Editing a nanobody against a Pseudomonas tetratricopeptide repeat protein

The target is a tetratricopeptide repeat protein from Pseudomonas: SCAAGARAQLTFLRQAADLPDSAELKSRLAADAGDDEAAYQLAVQQLARQQYEAALDGLLKLFLRNRGYQDDLPRKTLVQVFDLLGNDHPLVTAYRRKLYQALY

The starting binder is a nanobody: EVQLQASGGGLVQAGGSLRLSCAASGSIFDIQPMAWYRQSPGKERELVAKSLGDRTKIADSVKGRFTISNDAAKNTVDLQMNSLKPEDTAVYYCNAVLLRLTYDEFSVENVWGQGTQVTVSS

The predicted pose of the binder on its target:
Amino acid sequence: SCAAGARAQLTFLRQAADLPDSAELKSRLAADAGDDEAAYQLAVQQLARQQYEAALDGLLKLFLRNRGYQDDLPRKTLVQVFDLLGNDHPLVTAYRRKLYQALY
Amino acid sequence: EVQLQASGGGLVQAGGSLRLSCAASGSIFDIQPMAWYRQSPGKERELVAKSLGDRTKIADSVKGRFTISNDAAKNTVDLQMNSLKPEDTAVYYCNAVLLRLTYDEFSVENVWGQGTQVTVSS
């Protein structure tokens, strides 16, 4: 619903306010592609800016590389984004398909 | 609860054609992998063809003769079987892979339909 989606978006904005900016996080990832913390925090910064495709791409890669990161955060966050966008949104369909392709 | 309904089997002369259809019912969420398998008496079930979105794979033994197609809006997958041979005689099974992705859970489930008999006579 609109209320649920707005609340989820505000949650990402709140989280992003306490994190390093995107430029710093991208620099960390350039130095170490395996920096899971930077990968996740960049996805949050992207979600806060409604850059959903970029965020989903990073979250999917993190999920596949380190599924259990911070108490399964990649999975939990993917689901929150899917719920925010809605099951009919083209990005949700596309990223569910990417999950199937990576797992099968 | 998801159920698969397979149809289109029967008796056909060698060289003939059949079209099998599989429809998924219940909570169909997104495009999921769907496939056709077959099992002849005394043999293990083998993959015939599978589909996920635009990606397909056809078993070597039927390549060029069988075609798989899907309709994501209806959550169906069809197997067009041409140039049938007696060795294609088998029970054909439809399969779907369901991915449960929720806040609390990630898991994978295989769903199987009841088989449909295809008999190819000489």
């Amino acid at each position: 619903s609109c209320a649920a989606g707005a609340r989820a978006q505000l949650t990402f904005l709140r989280q992003a306010a306490d994190l390093p900016d995107s430029a710093e996080l991208k620099s960390r990832l350039a130095a170490d592609a395996g920096d899971d913390e930077a990968a996740y925090q960049l996805a949050v910064q992207q979600l806060a800016r409604q850059q959903y495709e970029a965020a989903l791409d990073g979250l999917l890669k993190l999920f596949l590389r380190n599924r259990g990161y911070q108490d399964d955060l990649p999975r939990k966050t993917l689901v929150q984004v899917f719920d925010l966008l809605g099951n009919d949104h083209p990005l949700v369909t596309a990223y569910r398909r990417k999950l199937y392709q990576a797992l099968y | 609860e998801v159920q698969l309904q397979a149809s289109g089997g029967g008796l056909v002369q060698a060289g003939g054609s059949l079209r099998l259809s599989c429809a998924a019912s219940g909570s169909i969420f997104d495009i999921q992998p769907m496939a056709w398998y077959r099992q002849s008496p005394g043999k293990e079930r083998e993959l015939v063809a599978k589909s996920l979105g635009d990606r397909t794979k056809i078993a070597d033994s039927v390549k060029g003769r069988f075609t798989i197609s899907n309709d994501a809006a209806k959550n169906t997958v069809d197997l067009q079987m041409n140039s049938l041979k007696p060795e294609d005689t088998a029970v054909y099974y439809c399969n779907a892979v369901l991915l449960r992705l929720t806040y609390d859970e990630f898991s994978v489930e295989n769903v199987w339909g009841q088989g449909t008999q295809v008999t190819v006579s000489s």

All structures and effects on binding here are computed predictions, not measurements.

1. The first step changes binder valine 97 to alanine, threonine 102 to valine and tyrosine 103 to threonine, all in CDR3. Val97 contacts target Tyr100 and Tyr104, the other two make backbone hydrogen bonds with target Arg75, and Tyr103 lies against target Lys76 and Gln80. Set against the starting design, the variant is predicted to bind far worse. It has no reliable placement, perhaps because the smaller side chains at 97 and 103 give up packing.

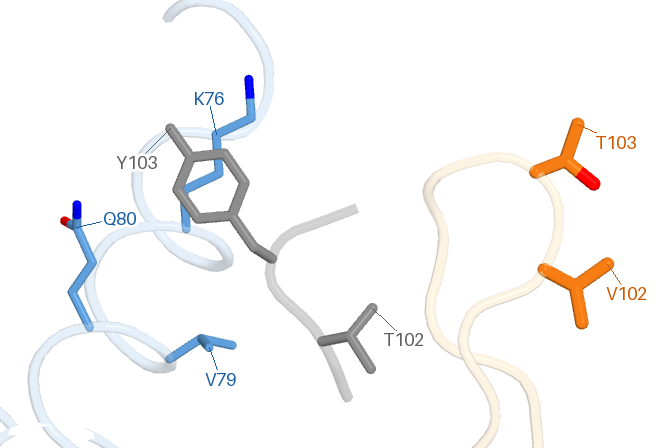
Tyrosine 103 to threonine and threonine 102 to valine, overlaid on the earlier pose, with old side chains gray, new ones orange and target Lys76, Val79 and Gln80 blue. Dashes in these pictures mark polar contacts in a single prediction; the description keeps to bonds found in a majority of the models.

2. Binder arginine 55, which rests on target Gln101 from CDR2, goes to lysine. Predicted association seems to hold, and the starting design remains the current lead. Lysine only grazes Gln101, suggesting that this contact contributes little.

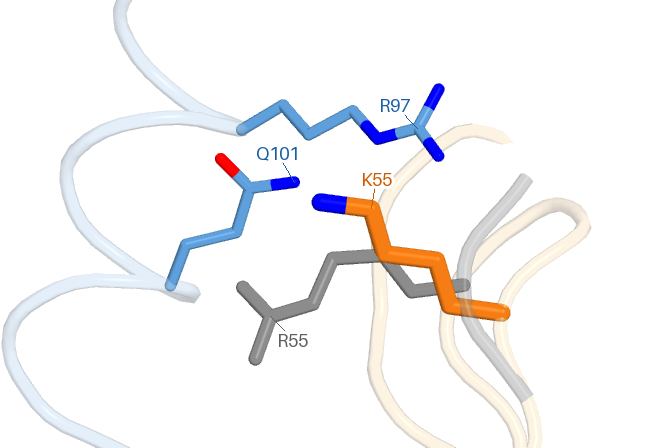
Arginine 55 to lysine, beside target Arg97 and Gln101.

3. Binder arginine 55 goes to tyrosine, leucine 99 to isoleucine and phenylalanine 106 to glycine. Arg55 touches target Gln101, the leucine sits on target Leu99 and Tyr100, and Phe106 covers target Phe63, Arg67 and Leu103. With these edits applied, computed binding drops sharply. No dependable pose emerges; stripping the ring from a largely hydrophobic patch is one plausible cause.

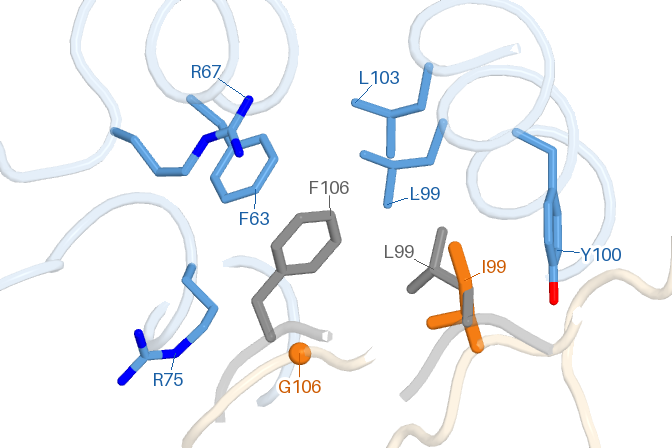
Leucine 99 to isoleucine and phenylalanine 106 to glycine, overlaid on the earlier pose near target Phe63, Leu99, Tyr100 and Leu103.

4. This step changes binder threonine 102 to serine and tyrosine 103 to aspartate, in the stretch that meets target Arg75, Lys76 and Gln80. If both are introduced, binding is expected to weaken. The pose is uncertain, but a negative charge near these basic residues may be a poor substitute for the ring's packing.

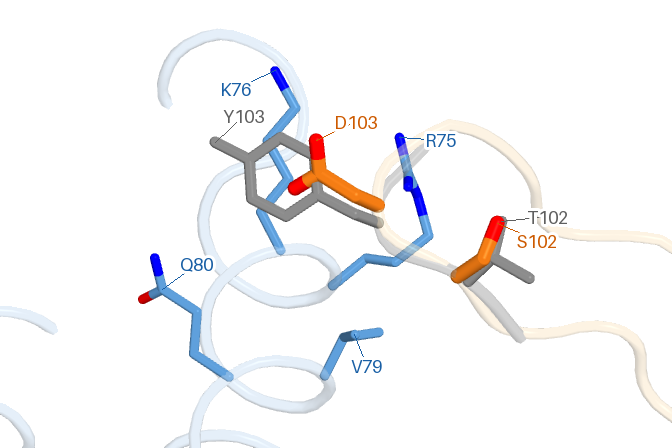
Tyrosine 103 to aspartate and threonine 102 to serine, with target Arg75, Lys76, Val79 and Gln80.

5. Binder aspartate 30 goes to alanine, isoleucine 31 to tryptophan, proline 33 to tyrosine and threonine 102 to leucine. Asp30 forms a salt bridge with target Arg96, Ile31 brushes target Arg97 and Tyr100, Pro33 rests on that tyrosine, and Thr102 bonds to target Arg75. The combination is strongly unfavorable for predicted binding. The binder finds no clear seat, possibly because two new aromatics crowd CDR1.

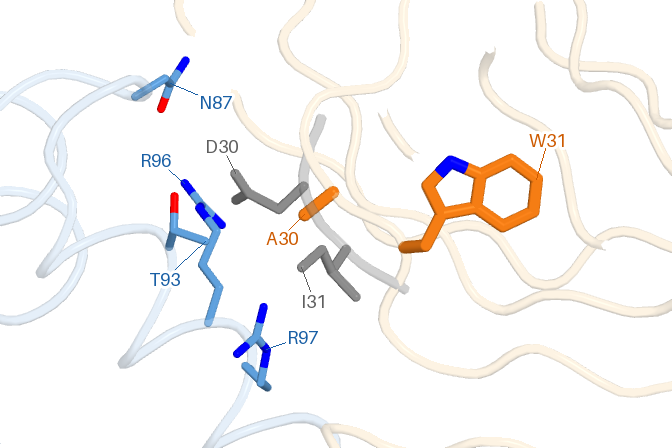
Isoleucine 31 to tryptophan and aspartate 30 to alanine, overlaid on the earlier pose near target Arg96 and Arg97.

6. Binder leucine 52 goes to valine, glycine 53 to phenylalanine, arginine 55 to lysine and valine 97 to glycine. Leu52 lies on target Tyr100 and Gln101, Gly53 skims target Arg97, Arg55 meets Gln101, and Val97 contacts target Tyr100 and Tyr104. The prediction is that this probably leaves the binder binding more tightly, and it becomes the current lead. Phe53 now lies against target Arg97 and Tyr100, while the other edited residues make only glancing contact. Binder Leu98 and Glu109 gain backbone hydrogen bonds to target Tyr104. The added ring and a resettled CDR3 may both help.

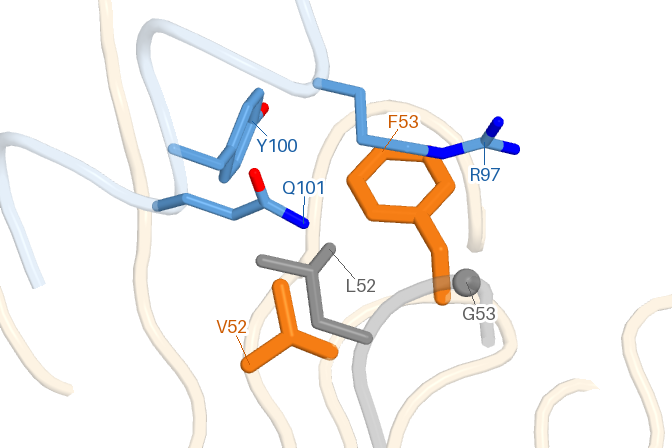
Leucine 52 to valine and glycine 53 to phenylalanine, with target Arg97, Tyr100 and Gln101.

7. Binder aspartate 104 goes to glycine and glutamate 109 to aspartate. Asp104 just reaches target Arg75, and Glu109 has its backbone bond to target Tyr104. Compared with the current lead, modelled binding is far inferior. No trustworthy pose remains; a more flexible loop or the shorter acid could be responsible.

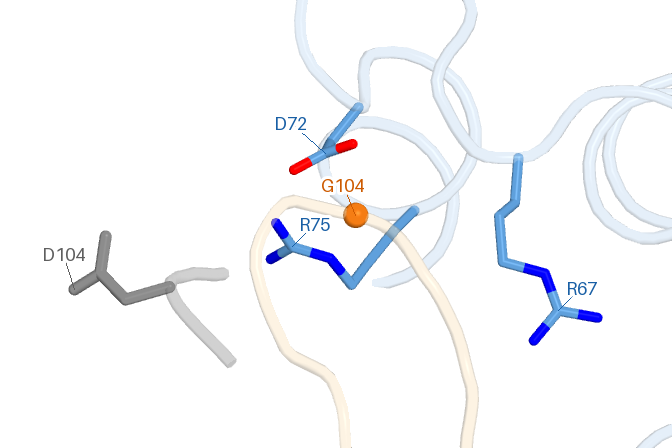
Aspartate 104 to glycine, overlaid on the earlier pose near target Arg67, Asp72 and Arg75.

8. Binder proline 33 goes to alanine, tyrosine 103 to leucine and phenylalanine 106 to isoleucine. Pro33 by now touches target Tyr104, Tyr103 meets target Lys76 and Gln80, and Phe106 covers target Phe63, Arg67 and Leu103. Predicted association seems to improve, and all three edits are kept. Ala33 lies on target Tyr100. The new leucine retains the backbone bond to target Arg75 and contacts target Lys76 and Val79, while Ile106 meets target Phe63, Arg75 and Leu103. Aliphatic side chains may fit this helical surface better than rings.

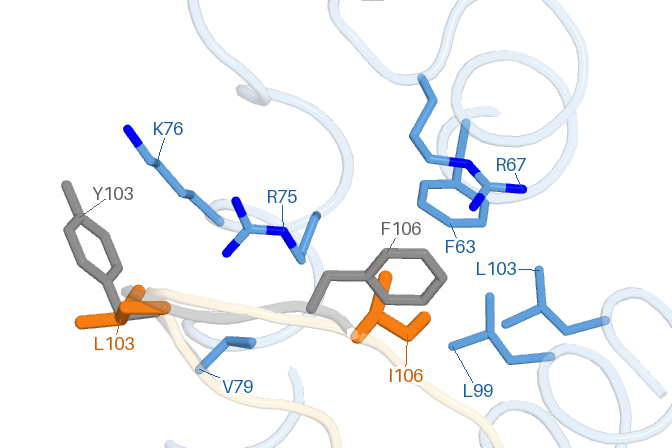
Phenylalanine 106 to isoleucine and tyrosine 103 to leucine, with target Phe63, Arg75, Lys76 and Val79.

9. Binder lysine 57, which has no lasting target contact, goes to serine. With this applied, computed binding stays flat, and the edit is not kept. Serine makes no steady contact either, which probably explains the indifference.

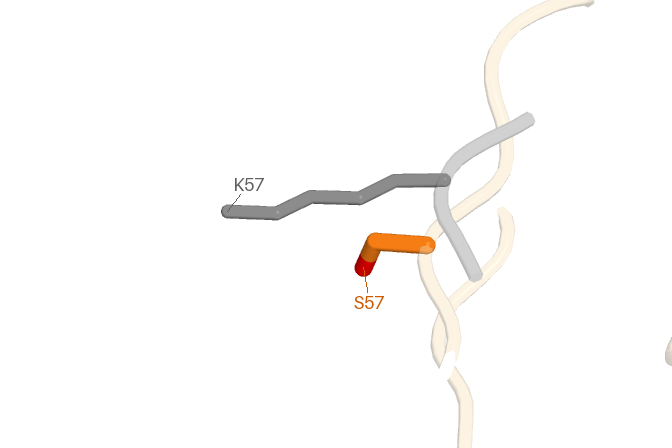
Lysine 57 to serine, with no target residue near enough to draw.

10. Binder leucine 99, currently against target Arg96 and Tyr100, goes to tyrosine. If this is introduced, binding is expected to weaken greatly. The tyrosine touches target Tyr100 and Tyr104 but leaves Arg96, which also loses its salt bridge to binder Asp30. The ring seems too bulky for the site and may shift the binder.

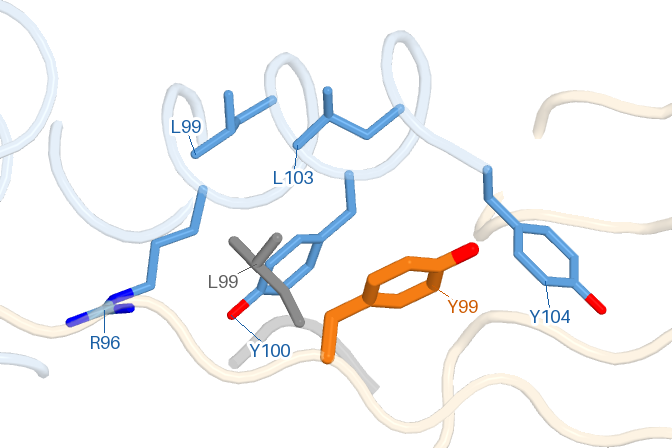
Leucine 99 to tyrosine, among target Arg96, Leu99, Tyr100 and Tyr104.

11. Binder isoleucine 31, now without a stable target contact, goes to serine. The edit is favorable for predicted binding and joins the current lead. Serine also stays off the target, but binder Ala33 and Lys50 gain contacts with target Tyr104, and binder Val52 with target Tyr100. The effect is presumably indirect, and it comes despite the loss of binder Asp30's salt bridge.

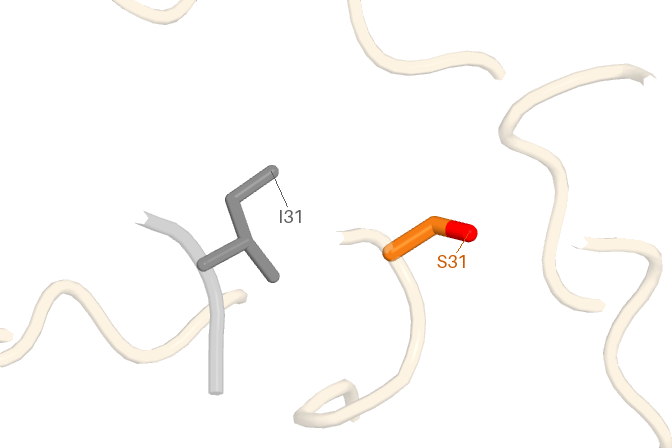
Isoleucine 31 to serine, with the old binder overlaid on the new pose and no target residue in range.

12. Binder phenylalanine 29 goes to serine and arginine 100 to isoleucine; neither consistently touches the target. The modelled binder probably holds on more tightly, and both edits are carried forward. The new residues make no steady contact, and binder Leu101 loses its packing against target Arg96, so the contacts do not explain the gain.

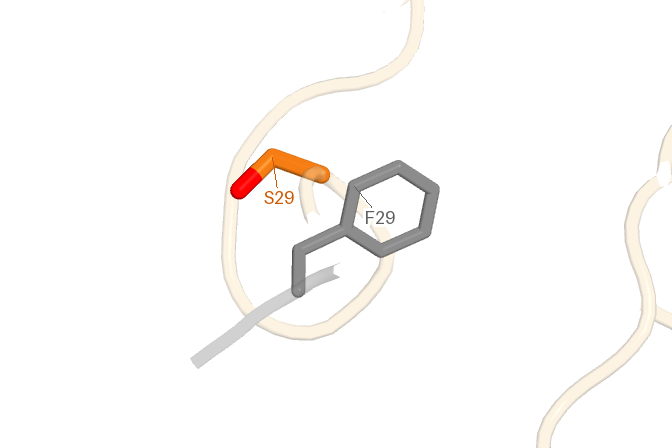
Phenylalanine 29 to serine, with no target residue close enough to show.

13. Binder leucine 99, now nestled among target Arg96, Leu99 and Tyr100, goes to arginine. Set against the current lead, its predicted binding is much poorer. Arginine keeps the backbone hydrogen bond to Tyr100 but loses the packing. A positive charge likely suits neither the nonpolar surface nor the neighboring Arg96.

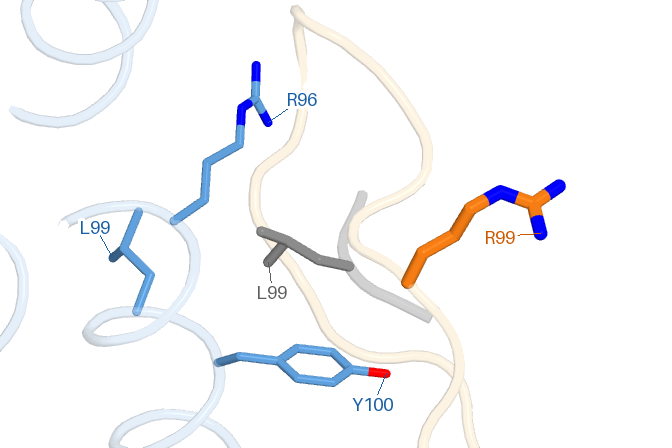
Leucine 99 to arginine, with target Arg96, Leu99 and Tyr100.

14. Binder aspartate 54 goes to lysine, leucine 99 to valine and isoleucine 106 to valine. Asp54 hydrogen-bonds to target Gln101, the leucine fills the site just described, and Ile106 spans target Phe63, Arg75, Leu78, Val79 and Leu99. Computed association seems to deteriorate severely. There is no reliable pose to inspect, but shortening two hydrophobic anchors and reversing a charge could each contribute.

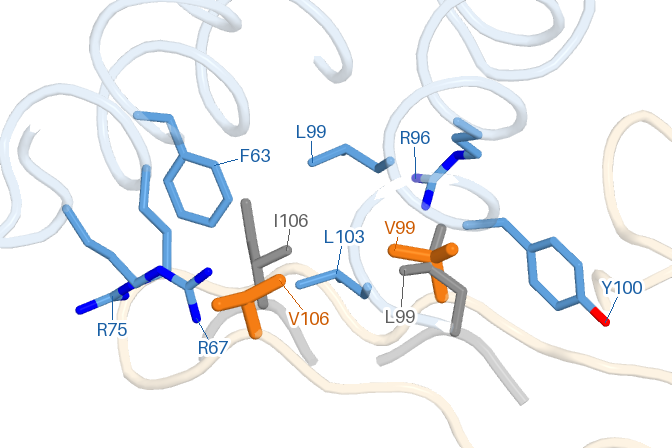
Isoleucine 106 to valine and leucine 99 to valine, with target Phe63, Arg75, Leu99 and Tyr100.

15. Binder alanine 33 goes to glycine, glycine 97 to alanine, leucine 101 to tyrosine and aspartate 104 to glutamate. Ala33 rests on target Tyr100 and Tyr104, which Gly97 grazes; Leu101 sits on target Phe82, and Asp104 brushes target Arg75. With these applied, predicted binding falls steeply. Each new residue makes a hydrogen bond, including Tyr101 to target Arg96, yet binder Ala35 and Lys50 lose their hold on target Tyr104. The added methyl at binder position 97 may displace that tyrosine, though this step cannot isolate it.

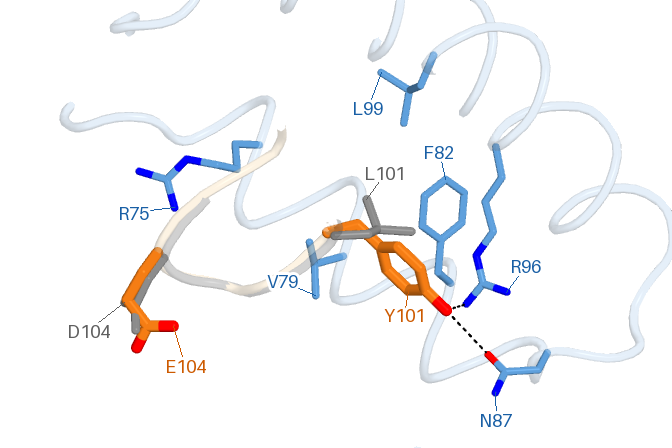
Leucine 101 to tyrosine and aspartate 104 to glutamate, with target Arg75, Phe82 and Arg96.

16. Binder asparagine 95 goes to glutamine, leucine 103 to lysine and isoleucine 106 to valine. Asn95 hydrogen-bonds to target Tyr104, the leucine lies on target Lys76 and Val79, and Ile106 fills the patch beside target Phe63. If these are introduced, binding is expected to weaken greatly. Gln95 still bonds to Tyr104, but binder Ala35 loses it. Lys103 keeps only its backbone bond, and Val106 no longer reaches target Leu78, Val79 or Leu99. Lost hydrophobic packing is a likely cause.

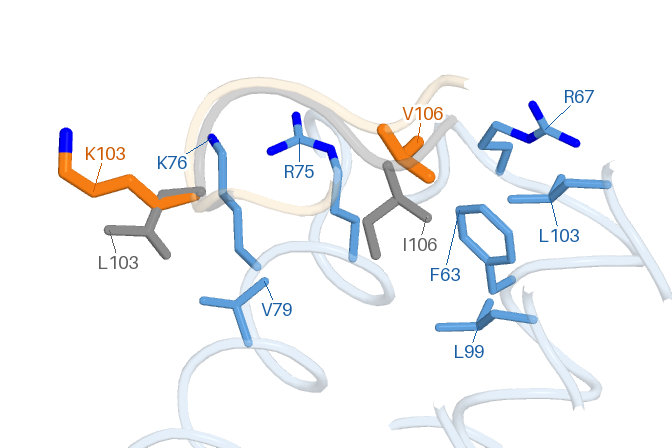
Isoleucine 106 to valine and leucine 103 to lysine, with target Phe63, Lys76, Val79 and Leu99.

The best design, predicted to bind far better than the start, combines the edits of steps 6, 8, 11 and 12: EVQLQASGGGLVQAGGSLRLSCAASGSISDSQAMAWYRQSPGKERELVAKSVFDKTKIADSVKGRFTISNDAAKNTVDLQMNSLKPEDTAVYYCNAGLLILTLDEISVENVWGQGTQVTVSS

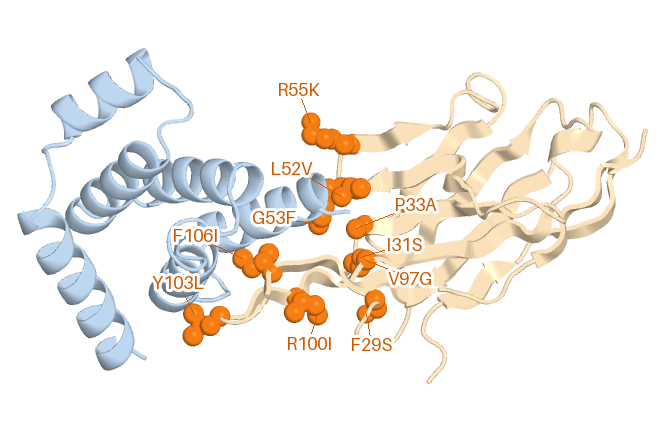
The final complex, with the target pale blue, the binder pale orange and side chains that differ from the start as orange spheres.

The predictions favor medium-sized aliphatic side chains along the binder's CDR3: Leu99 against target Arg96, Leu99 and Tyr100; Leu101 on target Phe82; Leu103 on target Lys76 and Val79; and Ile106 beside target Phe63 and Leu78. Binder position 99 has the clearest evidence, since tyrosine or arginine alone sharply lowers predicted binding.

They also favor enclosing target Tyr104 with small binder residues at 33, 35 and 97, packing from Val52 and Val108, and hydrogen bonds from Lys50 and Asn95. Nearby, binder Phe53 covers target Arg97 and Tyr100, binder Asp54 bonds to target Gln101, and serine is preferred to isoleucine at binder position 31. The changes to avoid, though seen only in combined edits, are shortening the binder's side chains at 99 or 106, placing a charge at 103, adding aromatic bulk to CDR1, and trading the hold on target Tyr104 for new contacts elsewhere.